# Substitutions in an antibody Fv against a Coriobacteriales flavodoxin domain-containing protein

Target sequence: MDAAVVYCSQTGSAKTYASWMAEELGCTPEPLDNIETVAANAELVVFVSWFHAASLKGAKRFQAYMAEHPEKRYAVVAVGATPMPCDLWPASEHEEAFRRSFPADQYADLPWVYCRGGFHFERLGTMDKMAMRIYFKMLEGEIKRGNKREQISLDGMRKGFDGCNRAYLEPLLEQLGVRR

Starting VH and VL, each numbered sequentially: VH: QVQLTESGPGLVAPSQSLSITCTVSGFSLSSGGVHWVRQPPGKGLEWLVVILSDGKTQYNSALKSRLSISKDNSKSQVFLKMNSLQTDDTAMYYCARLTSDVYWGQGTTLTVSS VL: DIELTQSPATLSVTPGDSVSLSCRASQSVLHDLHWYQQKSHESPRLLIKYADILLSGIPSRFSGSGSGTDFTLSINSVETEDFGMYFCQQQLEYPKTFGGGTKLEIK

All structures and binding outcomes here were predicted by computer, and none was measured.

## 1. VH T99R with VL Y50A and I53M

This form of the Fv was predicted to grip the target more tightly, and it became the parent. In CDR-H3, VH Thr99 had simply rested against Glu24 on a target helix. The longer, positively charged arginine formed a salt bridge with that glutamate and hydrogen-bonded to the target backbone at Glu24 and Val178.

In CDR-L2, VL Ala50 gave up the tyrosine's packing on target Arg166, Ala167 and Glu170 and its hydrogen bond to Glu170, while VL Met53 reached Glu170. Charge complementarity plausibly outweighed the lost ring, although the three substitutions were not separated.

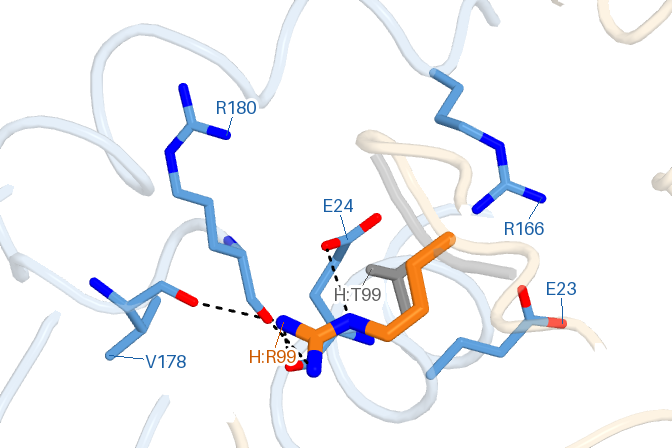
VH T99R near target Glu23, Glu24 and Val178, with the old side chain gray, the new one orange and target residues blue. In every panel, a dashed line is a polar contact in that particular model; the text follows the consensus of the predictions, so the two can differ.

## 2. VH G33L with VL Q91M

Per the model, this pair probably enhanced recognition, and both substitutions were carried forward. VH Gly33 in CDR-H1 had made no lasting contact, whereas leucine packed against target Glu23, perhaps filling an empty space. VL Met91 in CDR-L3 kept the glutamine's hydrogen bond to target Arg166, which used the binder's backbone and so needed no polar side chain. VH Ser53 also recovered a backbone-to-backbone hydrogen bond with target Gly26 that the first mutant had lost.

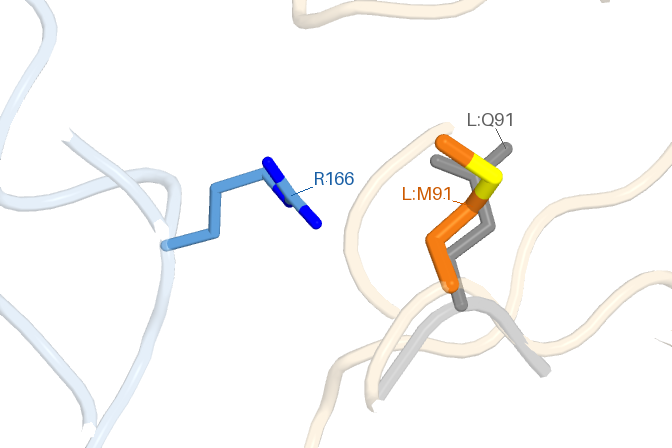
VL Q91M beside target Arg166.

## 3. VH L52F with VL A50M and L55E

These substitutions left predicted binding about unchanged, so the parent was retained. In CDR-H2, VH Leu52 had only grazed the target loop of Gly26, Cys27 and Thr28, and the broader phenylalanine lay against all three. VL Met50 packed on target Arg166 and Ala167, while VL position 55 made no sustained contact as either residue. The added packing may have been offset by lost hydrogen bonds, from VH Arg99 to target Val178 and from VL His31 to target Cys164.

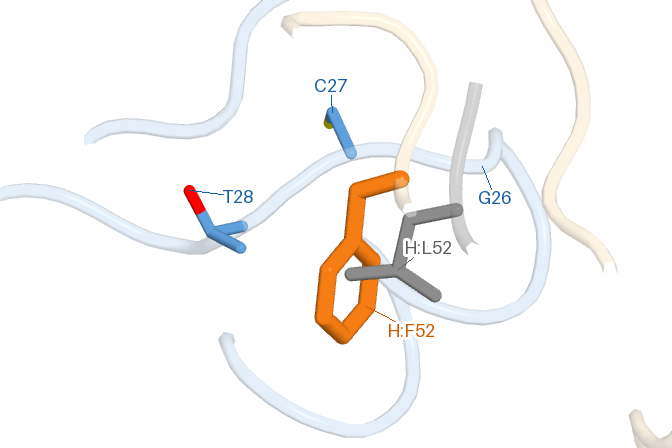
VH L52F beside target Gly26, Cys27 and Thr28.

## 4. VH G32M and L52F

The computed effect of this pair was beneficial, and the mutant became the parent. VH Phe52 packed on target Cys27 and Thr28, VH Leu33 extended its contact to target Gly26, and VH Lys56 gained a hydrogen bond to target Thr28. VH Met32 only brushed target Glu24, Leu25 and Gly26, where glycine had made no steady contact.

L52F had also appeared in the neutral third mutant. Either Met32 helped, perhaps by stiffening CDR-H1, or the earlier VL substitutions had masked a benefit of the ring.

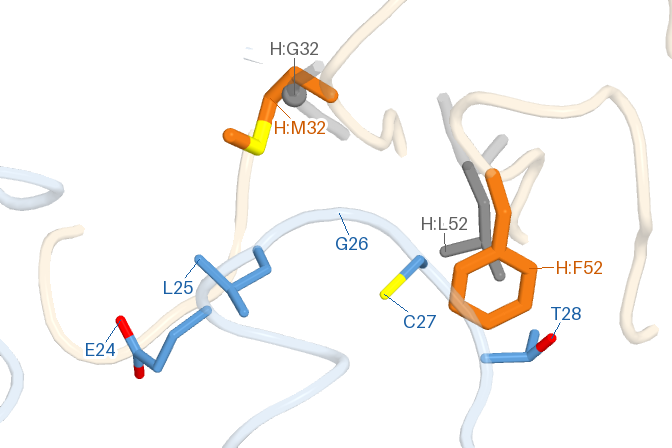
VH G32M and L52F along target residues Glu24 to Thr28.

## 5. VH R99T with VL M91Q

This double reversion was predicted to grip far less tightly and was discarded. In the parent, VH Arg99 packed on target Glu23 and Glu24 and hydrogen-bonded to the Glu24 backbone. The short threonine scarcely reached Glu24. VL Gln91 lost the backbone bond to target Arg166, although glutamine had made it in an earlier parent. Either loss could have contributed.

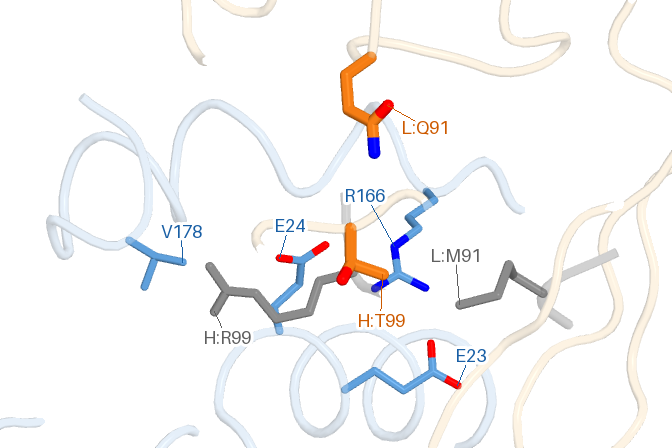
VH R99T and VL M91Q with target Glu23, Glu24, Arg166 and Val178.

## 6. VL A50M, M53I and L92Y

Per the model, these substitutions probably impaired recognition severely, and the parent was kept. The Fv adopted a different pose. VL Leu92 in CDR-L3 had packed against target Trp20, but tyrosine instead contacted target Arg180. VL Met50 lay on target Glu170, and VL Ile53 made only slight contact with target Ala167, where methionine had packed. The larger ring may have fitted poorly beside Trp20, but the new pose obscured individual effects.

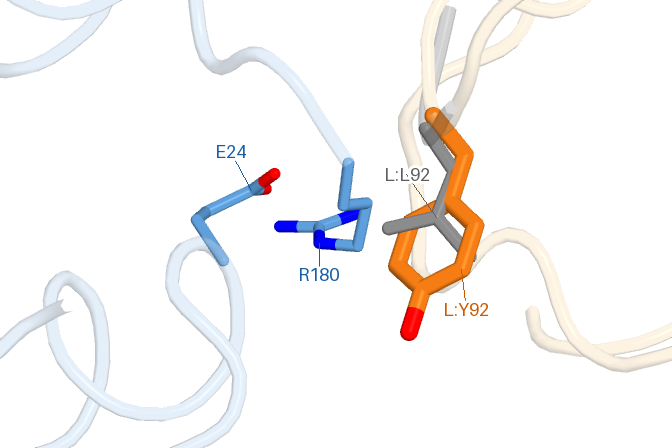
VL L92Y with target Glu24 and Arg180, the parent superimposed on the new pose.

## 7. VH R99T with VL L55E

The predicted effect was strongly detrimental, and neither substitution was kept. The pose shifted, VH Thr99 held no stable contact, and VL Lys49 lost its salt bridge to target Glu170. VL position 55 again made no lasting contact. Since L55E had been tolerated in the third mutant, removal of the arginine was the likelier cause.

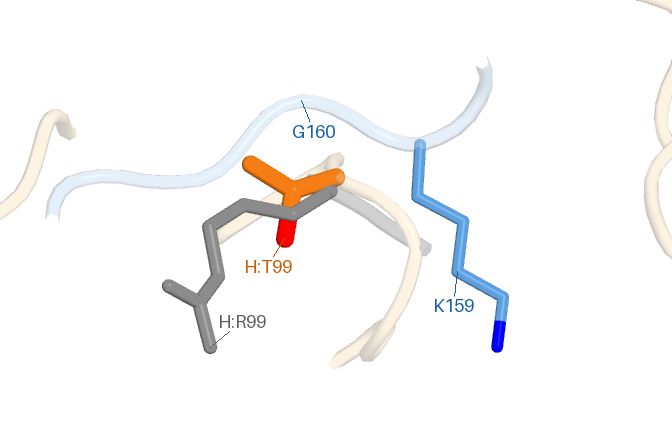
VH R99T with target Lys159 and Gly160, the parent superimposed on the new pose.

## 8. VH R99I with VL A50Y and M53I

These substitutions greatly weakened predicted binding, leaving the parent in place. VH Ile99 only grazed target Glu24 and Arg166, and neighboring VH Ser100 lost its backbone bond to Glu24. VL Tyr50 restored its original packing and its hydrogen bond to target Glu170, but the VL Lys49 salt bridge disappeared and VL Ile53 hardly met target Ala167. Like threonine, isoleucine is branched and uncharged, and it apparently could not replace arginine's reach and hydrogen bonding.

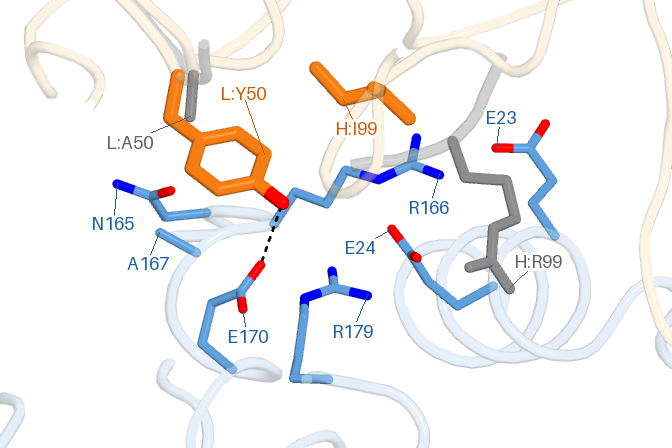
VH R99I and VL A50Y with target residues including Glu23, Glu24, Arg166 and Glu170.

## 9. VH L33F and F52L with VL M91F

This form was predicted to grip far less tightly and was rejected. No reliable pose emerged, so its contacts could not be read. In the parent, VH Leu33 and Phe52 covered target Glu23 and the Gly26 to Thr28 loop, and VL Met91 bonded to target Arg166. Rigid rings at positions 33 and 91 might have crowded the interface.

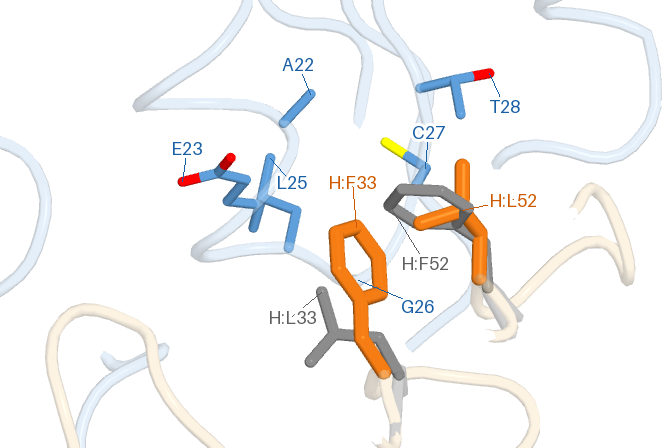
VH L33F and F52L near target Glu23 and Gly26 to Thr28, the mutant superimposed on the parent's pose.

## 10. VH G26N with VL L92M

Per the model, this pair probably impaired recognition, and the parent stood. VL Met92 packed on target Thr16 instead of Trp20, and VL Leu30 also left Trp20, gaining target Cys164. In CDR-H1, VH Asn26 lost the glycine's faint contact with target Arg180, although VH Phe27 now packed there. Reduced hydrophobic cover of the tryptophan was a plausible cost.

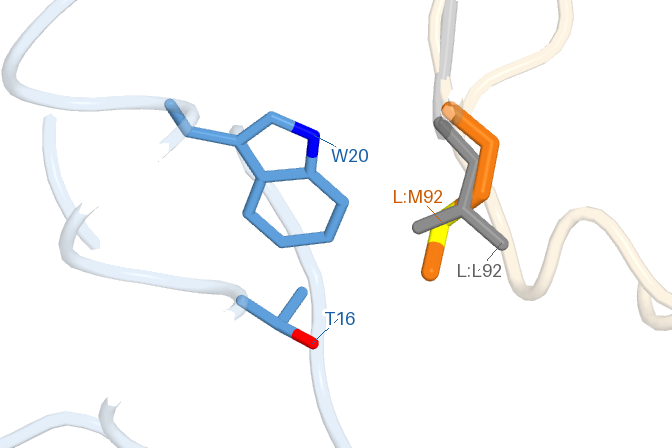
VL L92M with target Thr16 and Trp20.

## 11. VH F52L and S53K with VL L92I

The computed effect was highly detrimental, and the mutant was dropped. Its pose was too uncertain to assign contacts. In the parent, VH Ser53 hydrogen-bonded to the backbone of target Gly26, a close approach that a long lysine might not allow. The other substitutions altered side chains that had packed on target Cys27, Thr28 and Trp20.

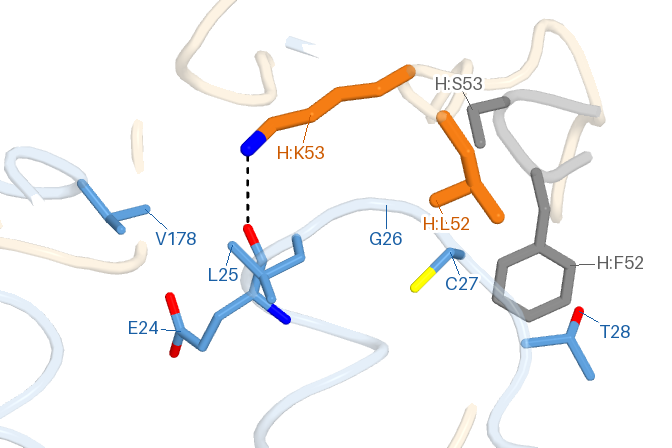
VH F52L and S53K near target Glu24 to Thr28 and Val178.

## 12. VH F52Y with VL D32E and A50L

These substitutions sharply weakened predicted binding and were not adopted. Again the model found no dependable pose. VL Asp32 in CDR-L1 had both hydrogen-bonded to target Trp20 and formed a salt bridge with target Arg166, and glutamate's extra methylene could have upset that geometry. The hydroxyl added at VH position 52 and the bulk added at VL position 50 were equally possible causes.

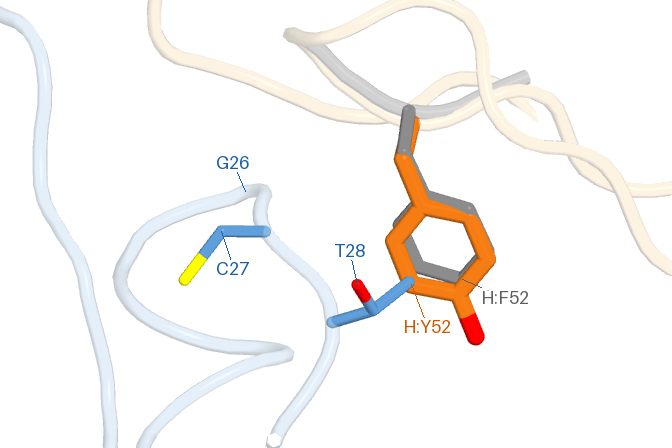
VH F52Y beside target Gly26, Cys27 and Thr28.

## 13. VH K56G, R97K and Y103L

This form was predicted to grip much less tightly, so the parent remained. It could not be placed with confidence. Glycine removed the VH Lys56 side chain, which had hydrogen-bonded to target Thr28 and paired with target Glu30. VH Arg97 and Tyr103 had merely lain near target Arg180, making the lysine the most evident loss, though changes in CDR-H3 shape could not be excluded.

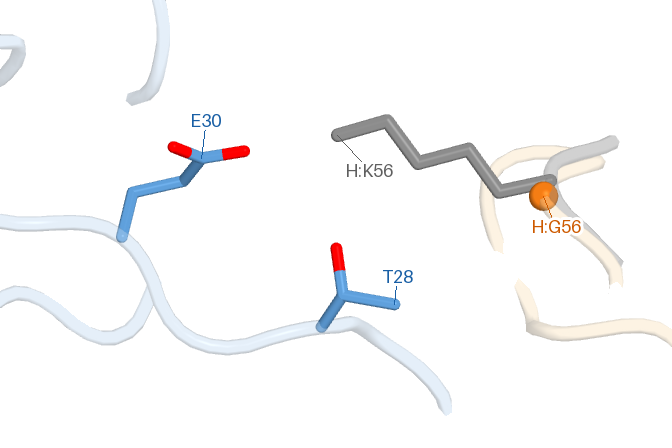
VH K56G with target Thr28 and Glu30, the mutant superimposed on the parent's pose.

## 14. VH L33F with VL L30I and K49R

Per the model, these substitutions probably impaired recognition greatly, and they were not retained. VL Ile30 packed on target Asp162 and Cys164 but lost the leucine's contact with Trp20. Framework VL Arg49 preserved the salt bridge to target Glu170. VH Phe33 still covered target Glu23 and Gly26, yet VH Phe52, Ser53 and Lys56 each lost a contact with the adjoining target loop. The larger ring may have displaced CDR-H2.

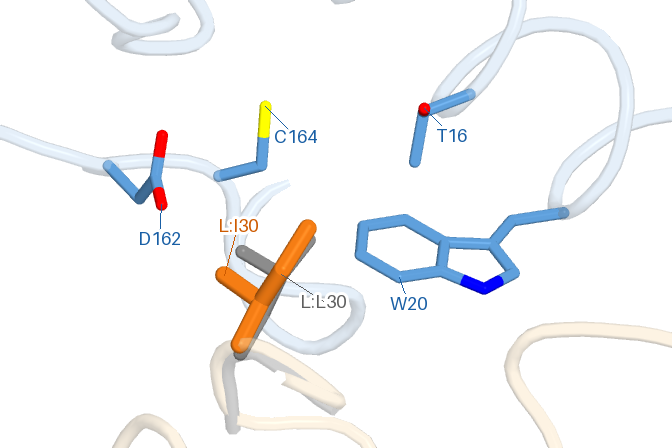
VL L30I with target Thr16, Trp20, Asp162 and Cys164.

## What the predictions favor

The fourth mutant was the best, with a confidently modelled interface and far better predicted binding than the starting Fv. It carried VH G32M, G33L, L52F and T99R, and VL Y50A, I53M and Q91M.

Final sequences: VH: QVQLTESGPGLVAPSQSLSITCTVSGFSLSSMLVHWVRQPPGKGLEWLVVIFSDGKTQYNSALKSRLSISKDNSKSQVFLKMNSLQTDDTAMYYCARLRSDVYWGQGTTLTVSS VL: DIELTQSPATLSVTPGDSVSLSCRASQSVLHDLHWYQQKSHESPRLLIKAADMLLSGIPSRFSGSGSGTDFTLSINSVETEDFGMYFCQQMLEYPKTFGGGTKLEIK

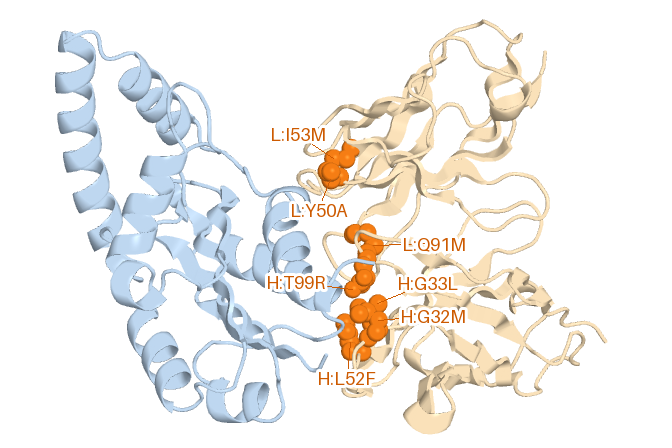
The final complex, with the target pale blue, the Fv pale orange and side chains that differ from the start as orange spheres.

The predictions favored long, basic side chains against the target's glutamates: VH Arg99 at Glu23 and Glu24, VL Lys96 at Glu23, VH Lys56 at Glu30 and VL Lys49 at Glu170. The target's Gly26 to Thr28 loop suited packing from VH Leu33 and Phe52, with a small hydrogen-bonding residue at VH position 53. Target Trp20 was best covered by leucines at VL positions 30 and 92, alongside VL Asp32, which linked it to target Arg166.

The predictions disfavored mutants that put a shorter, uncharged residue at VH position 99, placed a ring at VH position 33 or moved the VL leucines off Trp20. Because every mutant combined substitutions, these preferences remained inferences, best supported for VH Arg99.